# Fitting a nanobody around a tryptophan of DasR

A tryptophan on a short helical stretch is the most distinctive residue of this site on DasR, an HTH-type transcriptional repressor from Bacillota. Around it lie strands, a proline-glycine loop and a charged turn. The binder is a nanobody of 125 residues. All structures and outcomes here are model predictions, and experiments might show something different.

Target sequence: MEKNQSLHAYIKEELLNRIKTNKYKKGEKIPTELELCEDFGVSRTTIRTALNQLTLEGYLNRHQGRGTFVADQKVKQTLSQTVKRYSDQVAIQGKEAEITVLDIQVIPANEYIEHSLDVSLNDPIQRVERVRKANMEPTQYEISYIPWNVAPGITKTQAESSLYAALKEEFQVHIAKTIEHVEITLADERASSHLNCEQGAPCFYIETVAENEKGEKVEYSRAFFRGDKTNFVIERNYPFENNL

Starting nanobody: DVQLVESGGGLVQPGGSLRLSCAASGRNFSKQVFGWFRQAPGKAREFVVAINPEGDIFDAVSLEGRFTISRDNAKNTVYLQINSLRPEDTAVYYCASYEPPRSSSSSSRFAKMYWGQGTLVTVSS

Numbering is sequential along each chain, with no antibody scheme. At the start, the binder's Val33, Phe47, Ala50, Phe58 and Tyr98 surround the target's Trp148. In CDR3, the backbone of Ala111 hydrogen-bonds to that of the target's Asn149, and Arg109 bonds to the target backbone at Leu117, Asp118 and Lys217. Each mutant is built on the current lead, the best design so far, and compared with it. Substituted residues are always the binder's, and the residues they contact are the target's.

## 1. Positions 52 and 110

The mutant has aspartate in place of Asn52, a CDR2 residue that grazes Gly153 and Thr155, and tryptophan in place of Phe110, which packs from CDR3 against Asn149 and Val150. It scores about level with the starting design, which remains the lead.

Trp110 keeps the old contacts and adds Pro147, while Asp52 only brushes Thr155. There seems to be room for a larger ring at 110, with no evident reward.

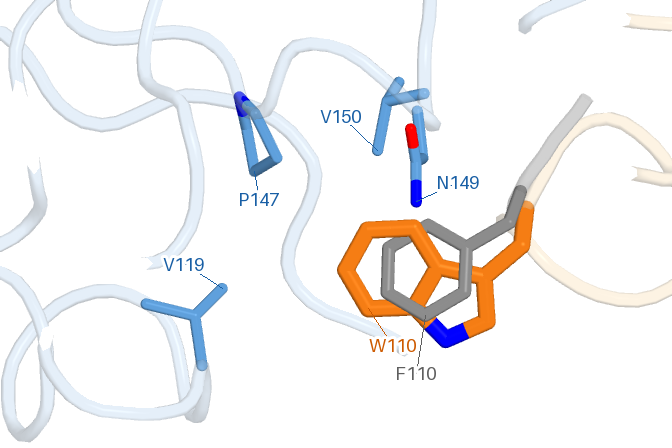
Tryptophan in place of Phe110 near the target's Pro147, Asn149 and Val150, with the old side chain gray, the new one orange and target residues blue. In every panel, a dashed line is a polar contact in that particular model; only those that persist from model to model count as bonds in the text.

## 2. Positions 50, 56 and 98

In CDR2, valine replaces Ala50, which rests on Trp148, and serine replaces Asp56, which skims Thr155. In CDR3, tryptophan replaces Tyr98, a partner of Trp148 and Pro152. The calculation strongly disfavors the combination.

No reliable pose emerges. Enlarging two neighbors of Trp148 may overcrowd it, though the serine could also contribute.

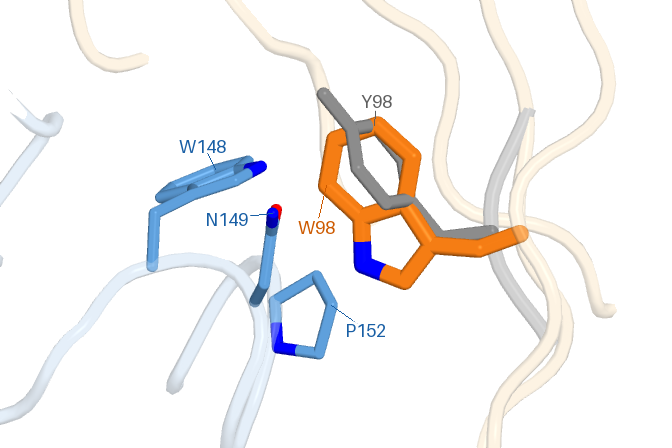
Tryptophan in place of Tyr98, with the mutant laid onto the earlier pose beside the target's Trp148, Asn149 and Pro152.

## 3. Positions 100 and 112

Isoleucine goes in place of Pro100 and arginine in place of Lys112, both CDR3 residues without a steady contact. Predicted binding is stronger, and this mutant becomes the current lead.

Ile100 packs against Phe171, while Arg112 finds no lasting partner. A branched hydrocarbon suits an aromatic face, so isoleucine is the likelier cause, although the two are not tested apart.

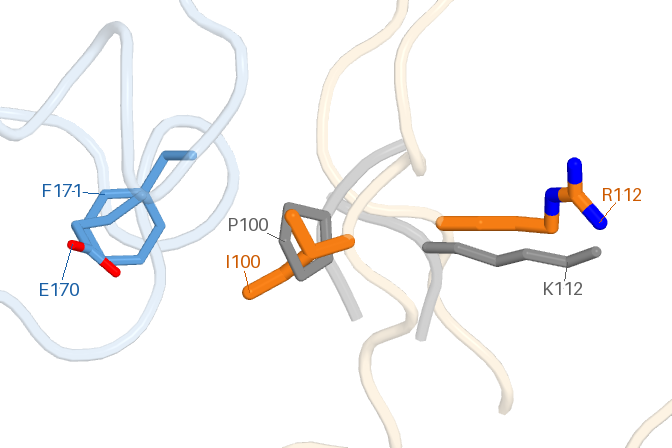
Isoleucine in place of Pro100 and arginine in place of Lys112, with the target's Glu170 and Phe171.

## 4. Positions 33, 56 and 108

Phenylalanine replaces Val33 of CDR1, now only lightly touching Trp148 and Pro152. Serine again replaces Asp56 beside Thr155, and aspartate replaces Ser108, a CDR3 residue grazing Lys214. The modelled interface deteriorates sharply.

The complex has no dependable pose. Crowding near Trp148 is again plausible, but this mutant shares Ser56 with mutant 2, so losing the aspartate there is also a candidate.

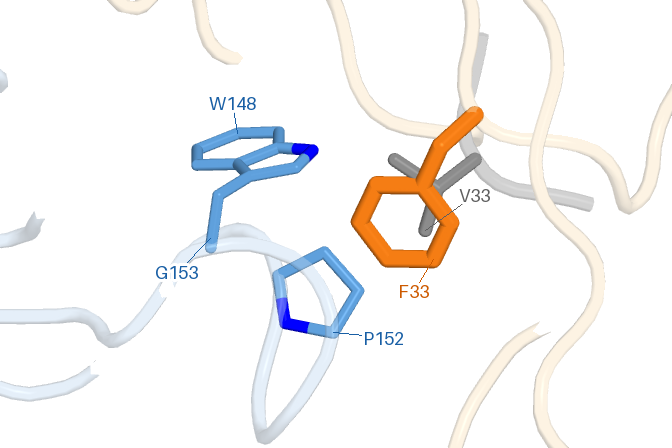
Phenylalanine in place of Val33, with the target's Trp148, Pro152 and Gly153.

## 5. Positions 108 and 109

Proline takes the place of Ser108, at the edge of Lys214, and serine that of Arg109, which has no steady contact in the current lead. The pair is predicted to stabilize the complex and is carried forward.

Ser109 hydrogen-bonds to Lys214 and Glu216. The backbone of the binder's Ser106 also bonds to Lys214, and Val33 settles on Pro152. A short hydroxyl side chain may fit this charged turn better than a long, mobile arginine. Pro108 has no steady contact but may stiffen the loop.

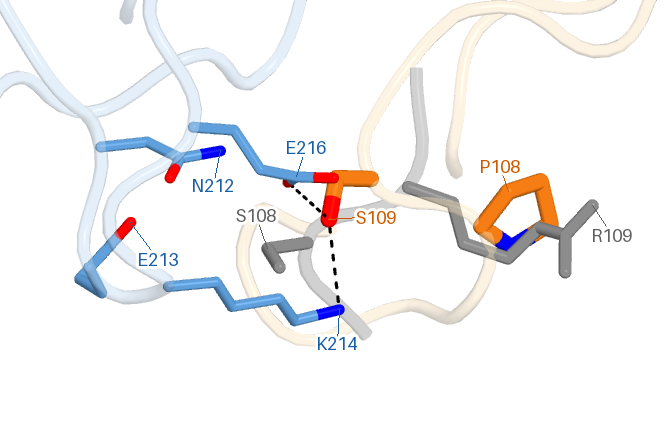
Serine in place of Arg109 and proline in place of Ser108, by the target's Asn212, Glu213, Lys214 and Glu216.

## 6. Positions 102 and 103

This mutant has threonine in place of Arg102 and proline in place of Ser103, CDR3 neighbors that both skim Gln172. Predicted binding is essentially unchanged, so the lead stays.

Pro103 packs on Gln172 and Thr102 still grazes it, but Ser106 loses its bond to Lys214. The gain and loss may cancel, or both may be minor.

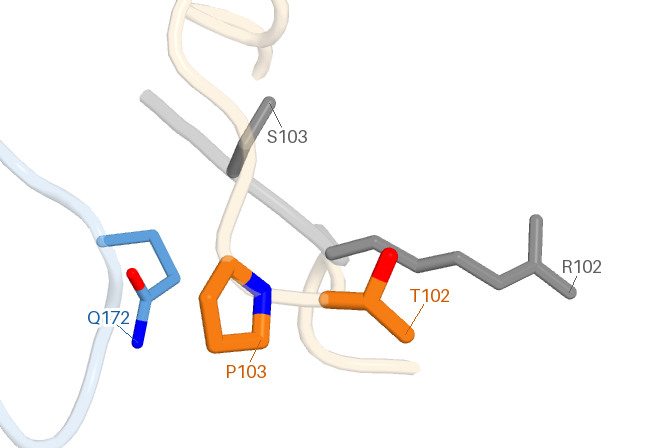
Proline in place of Ser103 and threonine in place of Arg102, next to the target's Gln172.

## 7. Positions 103 and 111

Tryptophan replaces Ser103, near Gln172, and glutamate replaces Ala111, which pairs its backbone with Asn149 and packs on Pro152. The mutant scores far below the current lead.

The nanobody shifts, and neither new residue holds a contact. Its Asn52 and Glu54 engage Gly153 and Thr155, respectively, but Tyr98 leaves Trp148, and the framework's Phe37 and Ala44 leave Pro124 and Asn122. A long, charged side chain probably fits poorly where alanine meets Pro152, though the tryptophan may share responsibility.

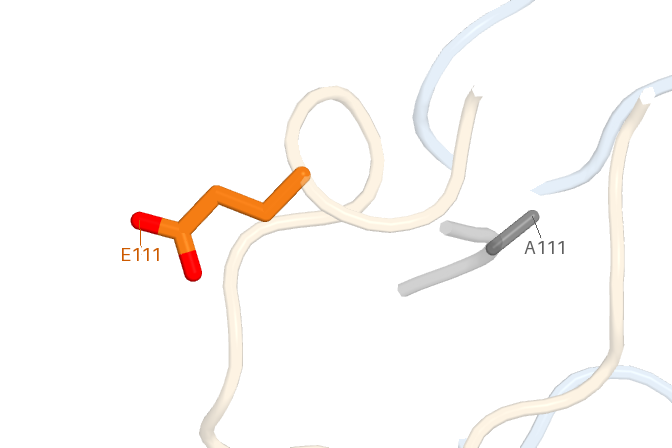
Glutamate in place of Ala111, with the old binder laid onto the new pose and no target residue close enough to draw.

## 8. Positions 33, 103 and 110

Histidine goes in place of Val33, on Pro152, and aspartate in place of Ser103, by Gln172. Tyrosine replaces Phe110, which now touches Asn149, Val150, Val173, Glu216 and Val218. Together they are predicted to destabilize the complex greatly.

Tyr110 loses Val173 and Val218, His33 only brushes Pro152, and Asp103 still skims Gln172. The bond from Ser106 also disappears. Since tryptophan was tolerated at 110 in the starting design, a hydroxyl among valines is a likelier problem than size, but the other substitutions cloud the picture.

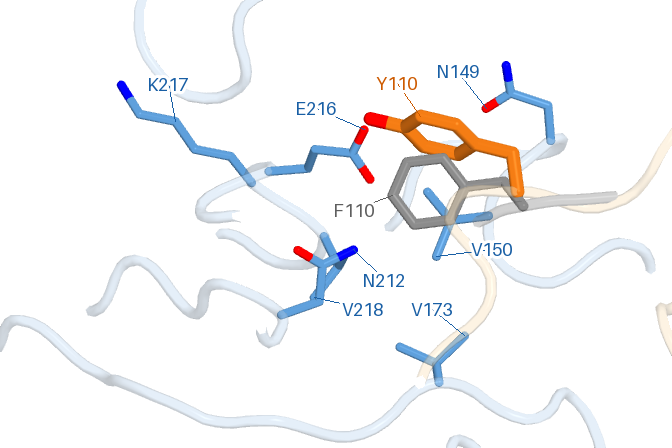
Tyrosine in place of Phe110, among target residues including Asn149, Val150, Val173, Glu216 and Val218.

## 9. Positions 58 and 104

Alanine replaces Phe58, which lies from CDR2 across Trp148 and Gly153. Tyrosine replaces Ser104, a CDR3 residue against His174. Predicted binding is much weaker.

Tyr104 adds Gln172 and Glu213 to its contacts, but Ala58 retains only Trp148. In the framework, Phe47 comes off Trp148 and Ala44 off Asn122. Removing the ring probably loosens the hydrophobic cluster, and the extra contacts at the rim do not make up for it.

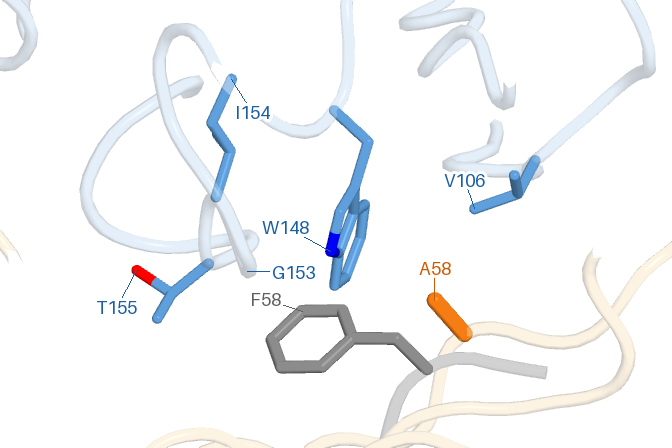
Alanine in place of Phe58, with the target's Val106, Trp148, Gly153, Ile154 and Thr155.

## 10. Positions 59, 102 and 104

Lysine stands in place of Asp59, a CDR2 residue grazing Val106. Leucine replaces Arg102, near Gln172, and asparagine replaces Ser104, on His174. The calculation shows no real preference, and the lead is retained.

Lys59 stays marginal, Leu102 and Asn104 have no steady partners, and Ser106 lets go of Lys214. These peripheral contacts appear to contribute little.

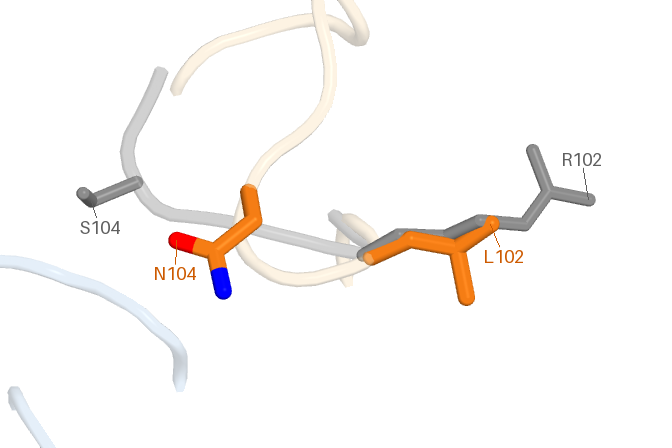
Asparagine in place of Ser104 and leucine in place of Arg102, with the old binder laid onto the new pose and no target residue within drawing range.

## 11. Positions 101 and 109

Histidine replaces Pro101, a CDR3 residue brushing Phe171 and Gln172, and tyrosine replaces Ser109, the hydrogen-bonding partner of Lys214 and Glu216. This mutant is heavily disfavored by the calculation.

Its pose is too uncertain for contacts to be read. A rigid ring may not fit where serine does, and losing the proline may also reshape CDR3.

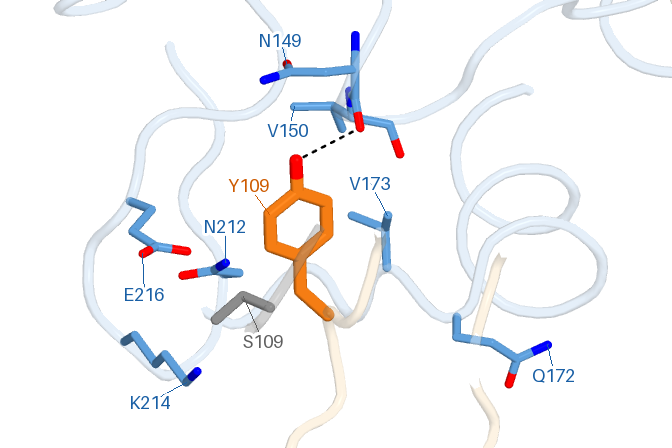
Tyrosine in place of Ser109, near target residues including Asn212, Lys214 and Glu216.

## 12. Positions 100 and 109

Proline returns in place of Ile100, which now packs on Pro152 and Phe171. Asparagine replaces Ser109, bonded to Lys214 and Glu216. The modelled interface deteriorates severely.

Pro100 holds no steady contact, and Asn109 rests on Asn212 without serine's hydrogen bonds. The contacts of Ala44 with Asn122 and of Ser106 with Lys214 also go. The result supports both earlier gains without showing which matters more.

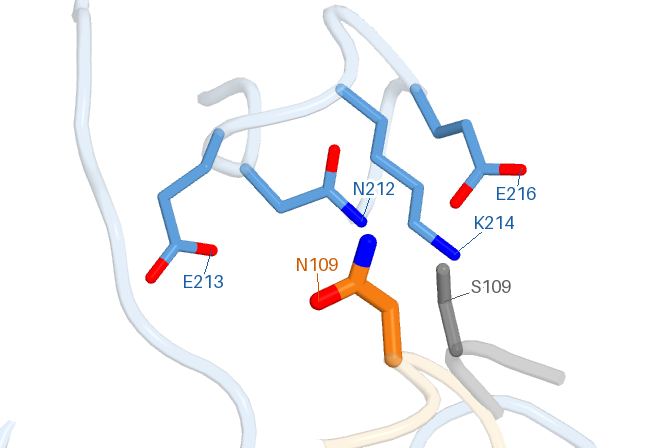
Asparagine in place of Ser109, beside the target's Asn212, Glu213, Lys214 and Glu216.

## 13. Positions 58, 59 and 102

Valine replaces Phe58, on Trp148 and Gly153. Tyrosine replaces Asp59 and lysine replaces Arg102, which graze Val106 and Gln172, respectively. The mutant scores below the current lead.

Val58 moves to Gln105 and Val106, Tyr59 makes a backbone hydrogen bond with Val106, and the binder's Val61 gains Ile107. Lys102 still skims Gln172. As in mutant 9, new contacts apparently cannot replace an aromatic ring over Trp148.

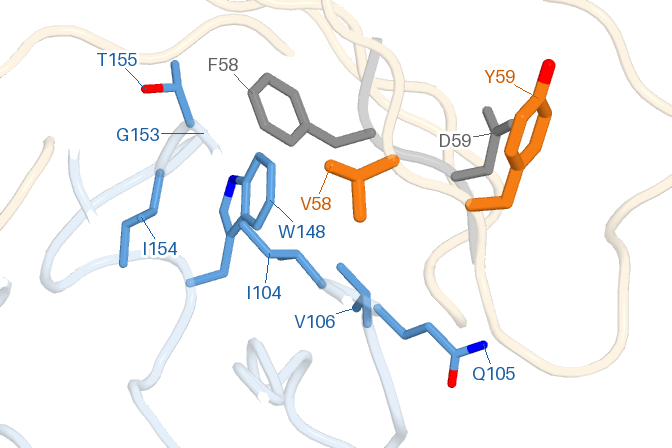
Valine in place of Phe58 and tyrosine in place of Asp59, with target residues including Gln105, Val106, Trp148 and Gly153.

## 14. Positions 102, 107 and 113

Threonine goes in place of both Arg102 and Ser107, which brush Gln172 and Lys214, respectively. Glutamate replaces Met113, a CDR3 residue with no steady partner. The modelled interface improves, making this the new lead.

Both threonines keep the same light contacts, and Glu113 just reaches Asn149. The contacts do not explain the gain. Thr102 also appears in the neutral mutant 6, which hints at a role for the other two.

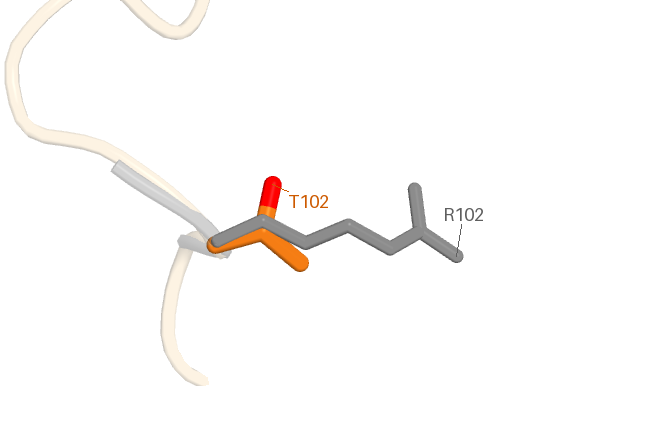
Threonine in place of Arg102, with no target residue near enough to draw.

## 15. Positions 34, 103 and 106

Methionine replaces Phe34, a CDR1 residue without steady target contact. Proline replaces Ser103, by Gln172, and threonine replaces Ser106, whose backbone bonds to Lys214. Predicted binding holds about steady, and the lead is kept.

Pro103 packs on Gln172, while Met34 and Thr106 have no lasting contacts. Ser104 leaves His174 and Ser109 loses its hydrogen bonds, but the backbone of Pro108 now bonds to Lys214. The loop seems able to meet this turn in more than one way.

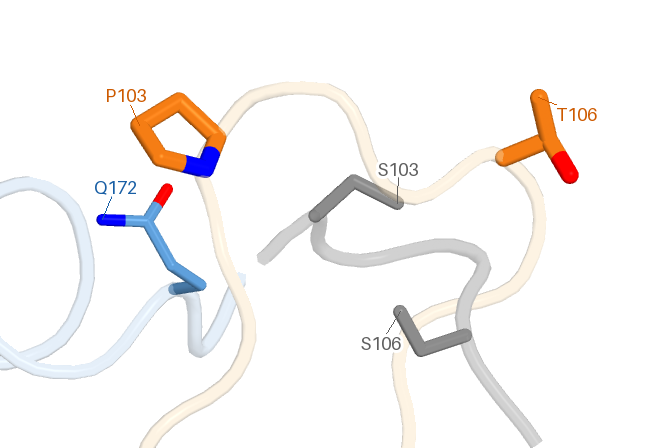
Proline in place of Ser103 and threonine in place of Ser106, with the target's Gln172.

## What the predictions favor

Mutant 14 is the best design, scoring far above the start with a confidently modelled interface. It carries Ile100, Thr102, Thr107, Pro108, Ser109, Arg112 and Glu113, all in CDR3.

Final sequence: DVQLVESGGGLVQPGGSLRLSCAASGRNFSKQVFGWFRQAPGKAREFVVAINPEGDIFDAVSLEGRFTISRDNAKNTVYLQINSLRPEDTAVYYCASYEIPTSSSSTPSFAREYWGQGTLVTVSS

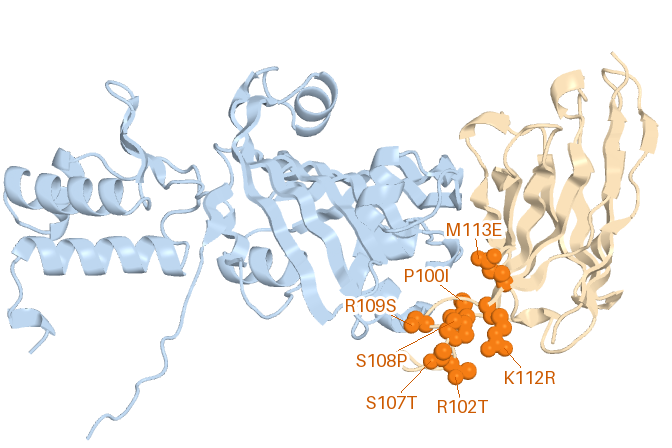
The whole final complex, with the target pale blue, the binder pale orange and the side chains that differ from the start as orange spheres.

The predictions favor a hydrophobic collar around the target's Trp148, formed by the binder's aromatic Phe47, Phe58 and Tyr98 and its small Ala50. Framework residues extend the interface to the target's Gln105, Val106, Asn122 and Pro124.

In CDR3, they favor a branched hydrophobic residue at 100 against Phe171, and phenylalanine at 110 against Val150 and Val218. Position 111 is best kept small, lying on Pro152 with its backbone bonded to Asn149. Serine at 109, following a proline, suits the turn at Lys214 and Glu216, although its particular hydrogen bonds seem replaceable. Binder positions 59, 102, 103 and 104 accept some variation.

The changes to avoid are shrinking Phe58, enlarging positions 33, 50 or 98, putting a charge at 111, and placing tyrosine at 109 or 110. Each was tried only alongside other substitutions, so these cautions are inferences. In these models, added contacts at the rim do not compensate for disturbed packing around Trp148.